Substitutions in a minibinder against a PqqD family protein

The target was a PqqD family protein from Sphingomonadales.

Target sequence: MRSVQFMSDVALYKGSFRLSESLVIAEVGDESVILAMETSKYFGLKGAMRALIGNLRDGNGFEALVDTLCAKFDVTRDAAASDLASVIPQLLAAGLIVHDRD

Starting binder sequence: SEKEELLAILLKIIYRLYKKGFISEKDLKEYNTEIMRTLIYYVDEYVASKSKEKREEIKEKVKELLKEYGVPEEDIKEVDEAMN

The two are predicted to dock like this:
Amino acid sequence: MRSVQFMSDVALYKGSFRLSESLVIAEVGDESVILAMETSKYFGLKGAMRALIGNLRDGNGFEALVDTLCAKFDVTRDAAASDLASVIPQLLAAGLIVHDRD
Amino acid sequence: SEKEELLAILLKIIYRLYKKGFISEKDLKEYNTEIMRTLIYYVDEYVASKSKEKREEIKEKVKELLKEYGVPEEDIKEVDEAMN
């Protein structure tokens, strides 16, 4: 059943992902809060999501983001890739990141 | 920029206000946007204003909005100092 998949594996492995330009980020304890100024929406982040967002400032390809998760958390590469593949569409839809497909 | 610095302060204050009552287990959680939309509007007017009188007027509107939402006085003081 194919119901909610926004990106193919091919699209995911092409180009890079980077933070949107219209974000404001503030640190609150062990969490981050990020405001998307264009939509006025703000989101709280912690754990792996927080680490991922902090590492997106210069733009990273999918495999580099998987490397980041594996370096910072006790996860297998397959588990990290699976989790990241499910998270990236959420970050794109929330306007927190953009996909630069070269 | 001045806008991004002011919004970061305001964002932190609003997050603390709502987080206390709405803690989530999820890594990514979206919060109600109504106050932030209004604050962004005021900050845009503040940064664009060349008049000291107009900037003071906007600052007082921001402080009054925060008071209406129950923001503690120590946080409102931080805003007062940031919008000088």

All complexes were modeled, so the structures and binding outcomes are predictions rather than measurements.

1. The L7F design was predicted to bind more weakly than the starting binder. Leu7, in the binder's first helix, had rested against target Val24 and Met37. The variant could not be placed reliably on the target, so contacts could not explain the cost of the larger ring.

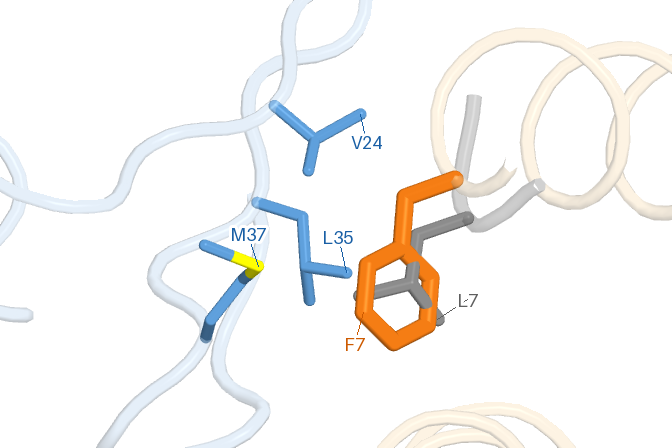
L7F near target Val24, Leu35 and Met37, with the old side chain gray, the new one orange and target residues blue. The close-ups each come from a single predicted structure, whose polar contacts are dashed; the text counts only contacts that most of the models share.

2. Combining L7E with R37K also weakened predicted binding. Arg37, in the binder's second helix, had touched target Ser40, but no dependable complex emerged for the variant. A charge beside nonpolar target Val24 and Met37 was plausibly unfavorable, although the two substitutions were not separated.

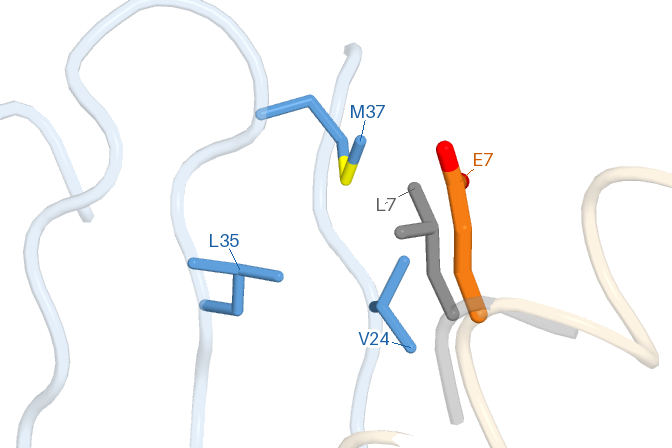
L7E near target Val24, Leu35 and Met37.

3. With E4V and E30D, the binder was predicted to bind more weakly. Its first-helix Glu4 had only grazed target Val24 and Met37, whereas Glu30, on its strand, had lain against target Phe43 and formed a salt bridge with target Lys41. The shorter aspartate may have reached that lysine poorly, but the variant's placement was uncertain and either substitution could have contributed.

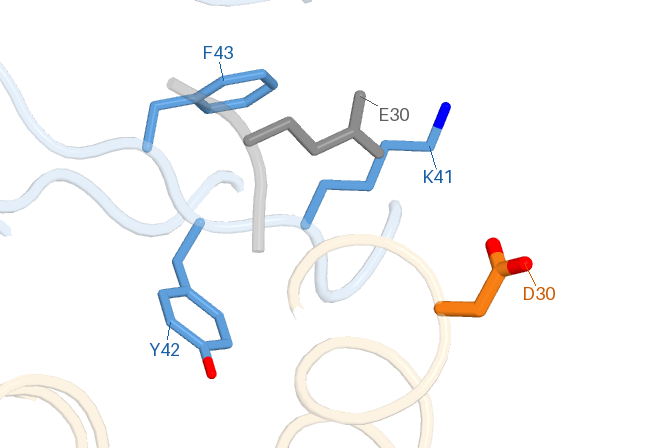
E30D laid onto the earlier design's pose, with target Lys41, Tyr42 and Phe43.

4. The K12R design was predicted to bind more tightly and became the current lead. Lysine and arginine both touched target Val28 from the first helix, so the local contacts did not explain the gain. Elsewhere, binder Ile23 met target Lys46 and the backbone of binder Leu28 hydrogen-bonded to target Gln90, while binder Glu30 lost its salt bridge.

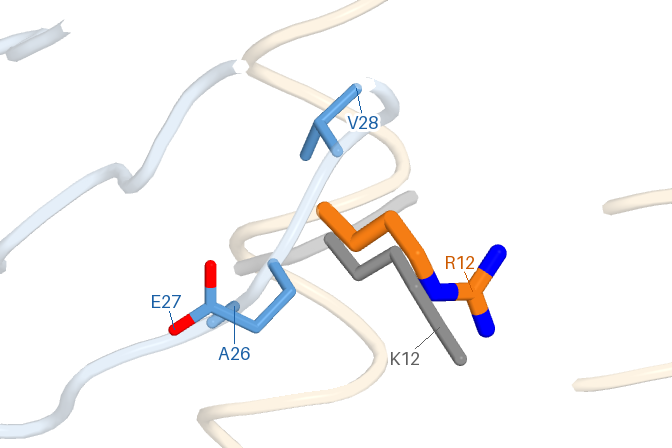
K12R beside target Ala26, Glu27 and Val28.

5. L28F gave a design predicted to bind much more weakly than the current lead. On the binder's strand, leucine had contacted target Phe43, Gln90 and Leu91. Phenylalanine kept target Phe43 and Leu91 and added Leu45 and Leu96, but the hydrogen bond to Gln90 disappeared, as did binder Ile23's packing against target Lys46. In this background, those losses may have outweighed the added nonpolar contact.

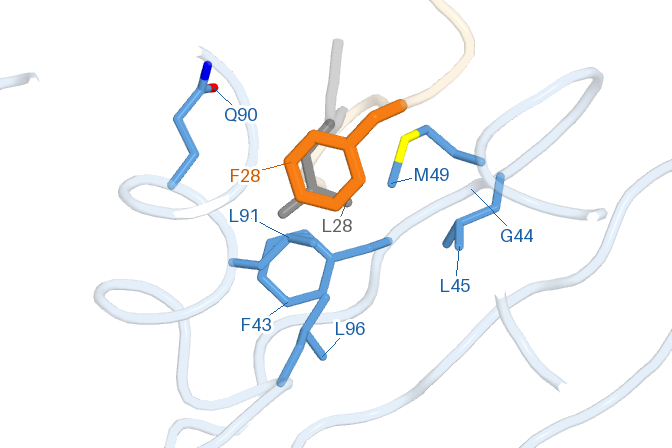
L28F among target Phe43, Leu45, Met49, Gln90, Leu91 and Leu96.

6. Y15H weakened predicted binding sharply. Tyr15, in the binder's first helix, had covered target Val28, Val33, Tyr42 and Gly44 and hydrogen-bonded to target Glu31. No reliable arrangement was found for the variant, but the smaller, more polar histidine was probably unable to fill both roles.

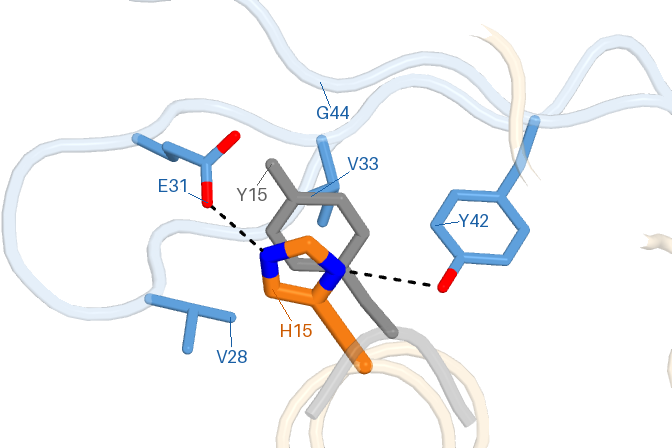
Y15H with target Val28, Glu31, Val33, Tyr42 and Gly44.

7. The design carrying F22E and I23S was predicted to bind much more tightly and became the current lead. In this binder loop, position 22 had no lasting target contact before or after, and serine gave up isoleucine's contacts with target Gly44 and Lys46. The backbones of binder Ser24 and Asp27 now hydrogen-bonded to Lys46 instead, while binder Lys26 lost a salt bridge with target Asp83. The loop may have settled more favorably, though neither substitution could be credited alone.

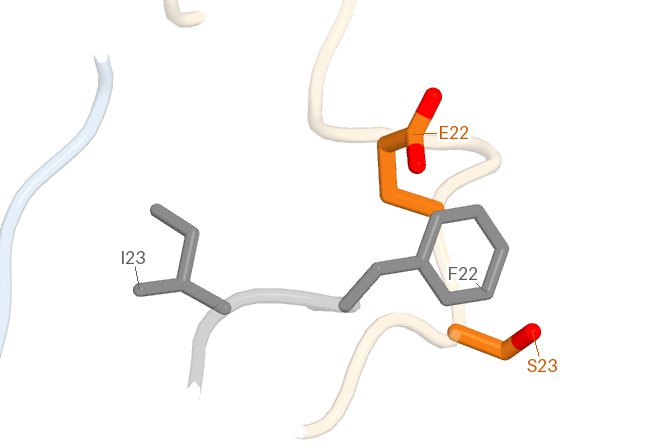
I23S and F22E, with the old binder laid onto the new pose and no target residue near enough to draw.

8. Made in the new lead, L28F left predicted binding about the same and was not kept. Both side chains touched target Phe43 and Leu45, with the ring exchanging target Met49 for Leu91 and Leu96. Unlike in design 5, leucine had no bond to target Gln90 to lose, which may explain why the same substitution cost less.

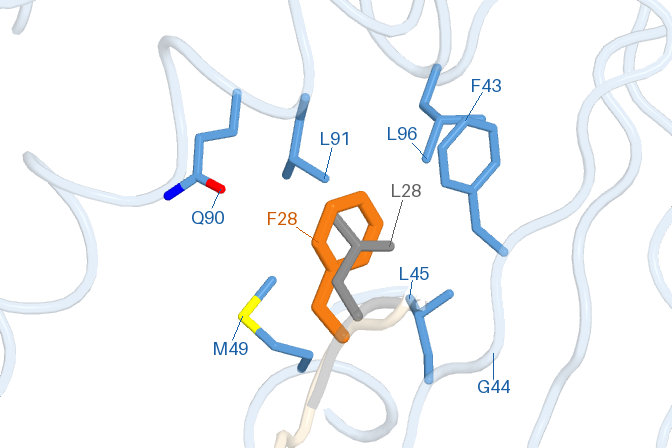
L28F surrounded by target Phe43, Leu45, Met49, Gln90, Leu91 and Leu96.

9. With L7N and Y31V, the binder was predicted to bind much more weakly. Its Leu7 had contacted target Val24, Leu35 and Met37, whereas asparagine scarcely reached Val24. On the strand, valine lost the packing and backbone hydrogen bond that binder Tyr31 had made with target Tyr42, and the binder shifted on the target. Two anchors seemed to have loosened at once.

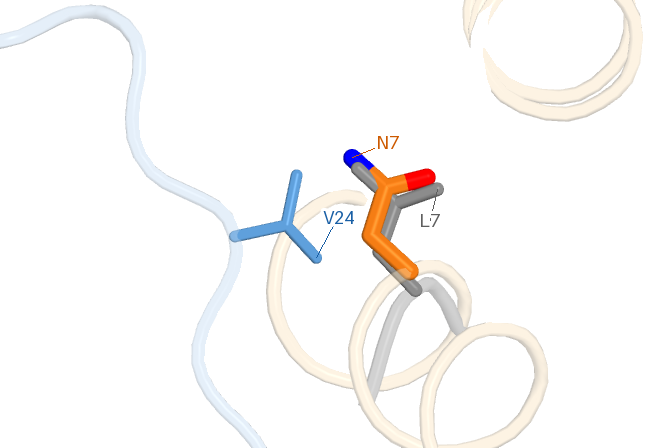
L7N near target Val24, with the old binder laid onto the new pose.

10. L11Q together with E30D caused a large drop in predicted binding. Leu11, in the binder's first helix, had sat among target Val24, Val33, Ile34, Leu35 and Tyr42. Glutamine hydrogen-bonded to the target backbone at Val24 and Leu35, but such bonds may not repay the cost of removing an amide from water. Binder Asp30 also lacked the salt bridge to target Lys41 that Glu30 made in the current lead, so either change could have mattered.

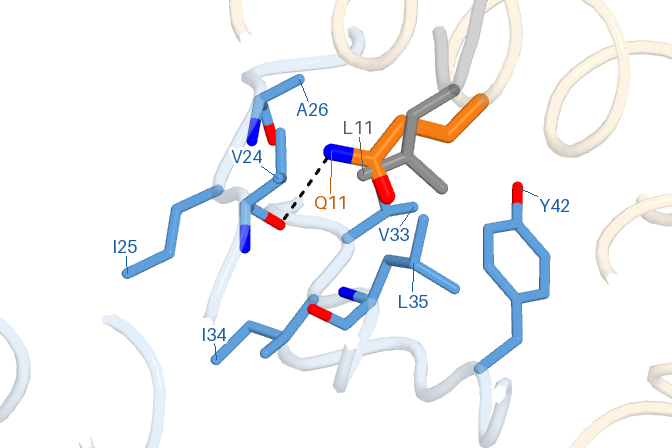
L11Q among target Val24, Ala26, Val33, Ile34, Leu35 and Tyr42.

11. The R12K and I40Y design was predicted to bind more weakly. Binder position 12 still touched target Val28. In the second helix, tyrosine kept isoleucine's contact with target Ser40 but traded target Leu35 for Met37, hydrogen-bonding to its backbone. Because R12K reversed an earlier gain, the loss could not be assigned to the tyrosine.

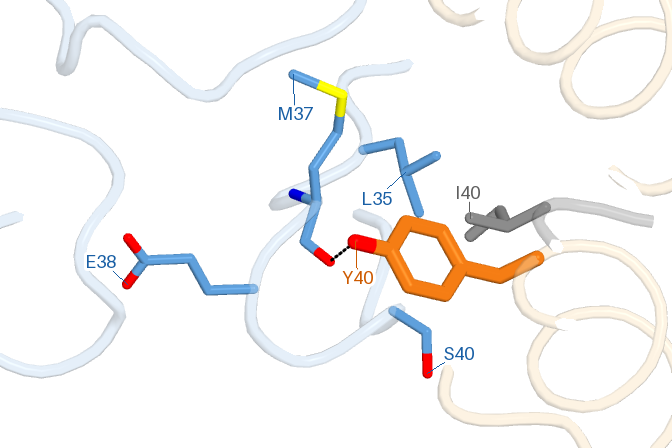
I40Y beside target Leu35, Met37, Glu38 and Ser40.

12. E25P lowered the predicted affinity. Glu25, in the binder's loop, had only brushed target Lys46, and proline made no persistent contact. However, binder Ser24 and Asp27 both lost their backbone hydrogen bonds to Lys46, suggesting that proline's restricted backbone disturbed the shape of the loop.

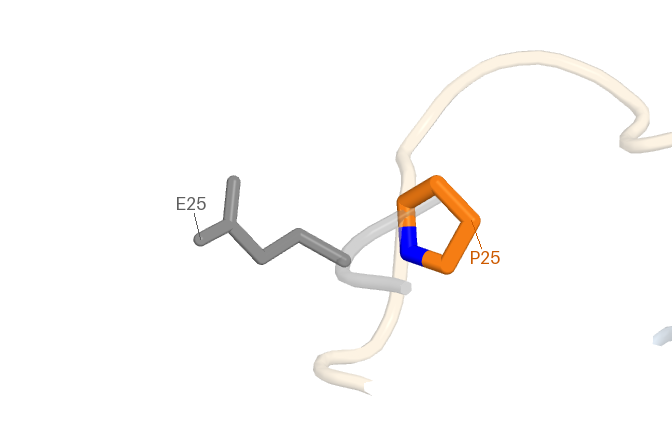
E25P, with no target residue close enough to show.

13. Pairing I14L with Y15N gave a design predicted to bind much more weakly. Ile14, in the binder's first helix, had leaned on target Tyr42, which leucine hardly reached. Binder Asn15 retained target Val28, Val33 and the hydrogen bond to Glu31, but lost Tyr42 and Gly44. Taken with design 6, this suggested that the tyrosine ring mattered beyond its hydrogen bond, although I14L may have shared the cost.

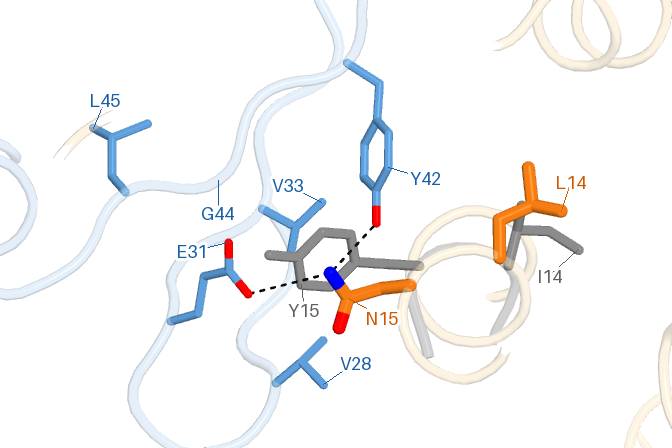
Y15N and I14L with target Val28, Glu31, Val33, Tyr42 and Gly44.

14. The L7F and L28F design was predicted to bind about as tightly as the current lead, which was retained. Binder Phe7 preserved leucine's contacts with target Val24, Leu35 and Met37, and binder Phe28 repeated those of design 8. A ring at position 7 thus appeared tolerable here, though it had been costly in the starting binder.

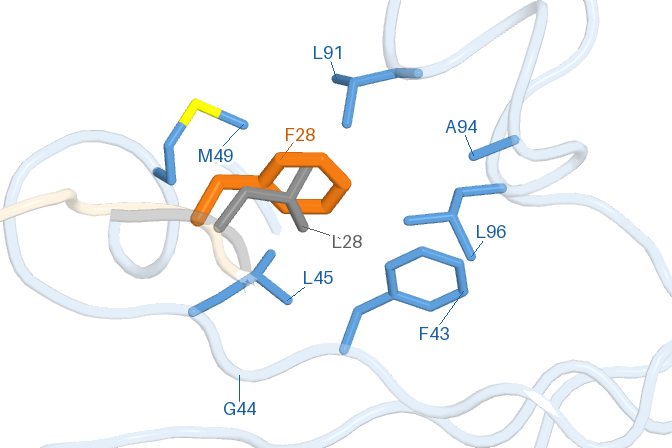
L28F near target Phe43, Leu45, Met49, Leu91, Ala94 and Leu96.

15. With L28F and G70D, the binder was predicted to bind more tightly, and both substitutions were carried forward. Its Phe28 kept leucine's contacts with target Phe43, Leu45 and Met49 while adding Leu91 and Leu96. Since L28F alone had been neutral in design 8, G70D evidently contributed, alone or with the ring. Contacts did not show how, as neither residue at loop position 70 steadily touched the target.

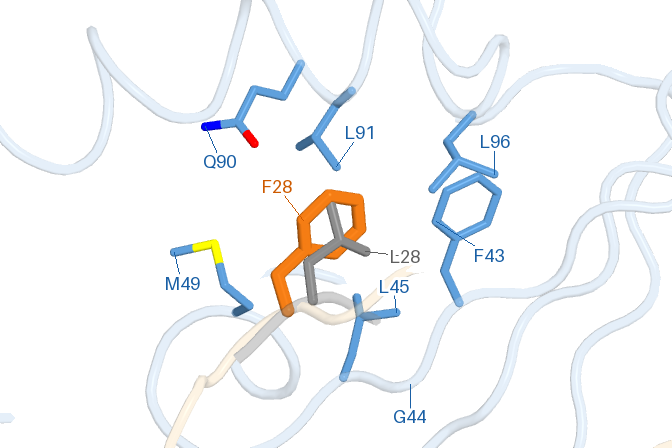
L28F with target Phe43, Leu45, Met49, Gln90, Leu91 and Leu96.

16. Adding K19R and T33M weakened predicted binding. In the first helix, arginine preserved lysine's salt bridge with target Glu31. In the loop after the strand, methionine still touched target Tyr42 but lacked threonine's hydrogen bond to it. Binder Leu7 and Ile14 also lost packing, so the cost may have been spread out, and neither substitution was isolated.

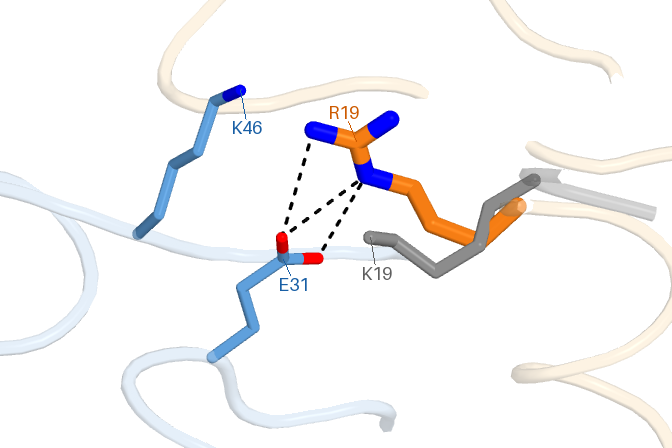
K19R near target Glu31 and Lys46.

17. The K29T and M36F design was predicted to bind more weakly. Strand position 29 kept its backbone hydrogen bond to target Gly44, and phenylalanine in the second helix added target Ser40 to methionine's contacts with Leu35 and Tyr42. Meanwhile, binder Thr33 lost its hydrogen bond to Tyr42 and binder Glu30 its packing against target Lys41. Either substitution might have unsettled these neighbors.

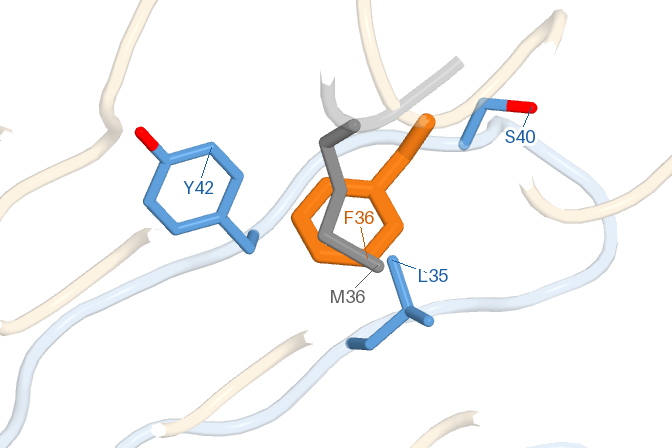
M36F beside target Leu35, Ser40 and Tyr42.

Design 15 was the best overall. It carried K12R, F22E, I23S, L28F and G70D and, in a confidently modeled complex, was predicted to bind much more tightly than the starting binder.

Final binder sequence: SEKEELLAILLRIIYRLYKKGESSEKDFKEYNTEIMRTLIYYVDEYVASKSKEKREEIKEKVKELLKEYDVPEEDIKEVDEAMN

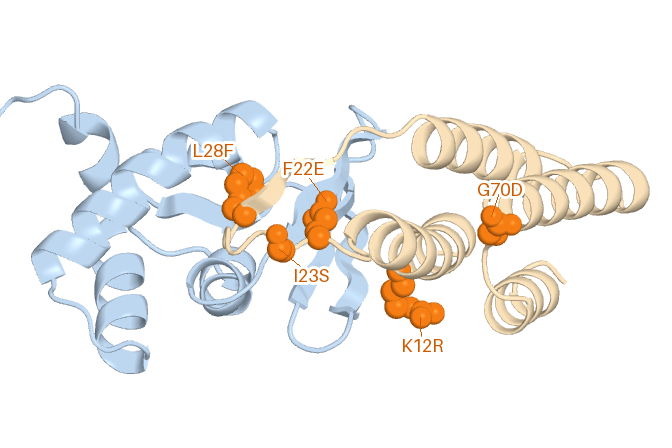
The whole final complex, with the target pale blue, the binder pale orange and side chains that differ from the start as orange spheres.

The predictions favored a binder that covered target Val24, Val33, Leu35, Met37 and Tyr42 with nonpolar side chains, supplied by its Leu7, Leu11, Ile14, Met36 and Ile40. On the first helix, they preferred arginine to lysine at position 12 and tyrosine at position 15, which joined binder Lys19 in engaging target Glu31. The binder's strand paired through the backbones of Lys29 and Tyr31 with target Gly44 and Tyr42, placed Glu30 by target Lys41, and offered leucine or, depending on background, phenylalanine at position 28 to the patch around target Phe43. On either side, the favored designs had a loop carrying Glu22 and Ser23 whose backbone bonded to target Lys46, and a Thr33 that bonded to target Tyr42.

The predictions argued against a smaller polar residue at binder position 15 and proline at 25. Less certainly, because the evidence came from paired substitutions, they also disfavored polar side chains at 7 and 11 and a shortened acid at 30.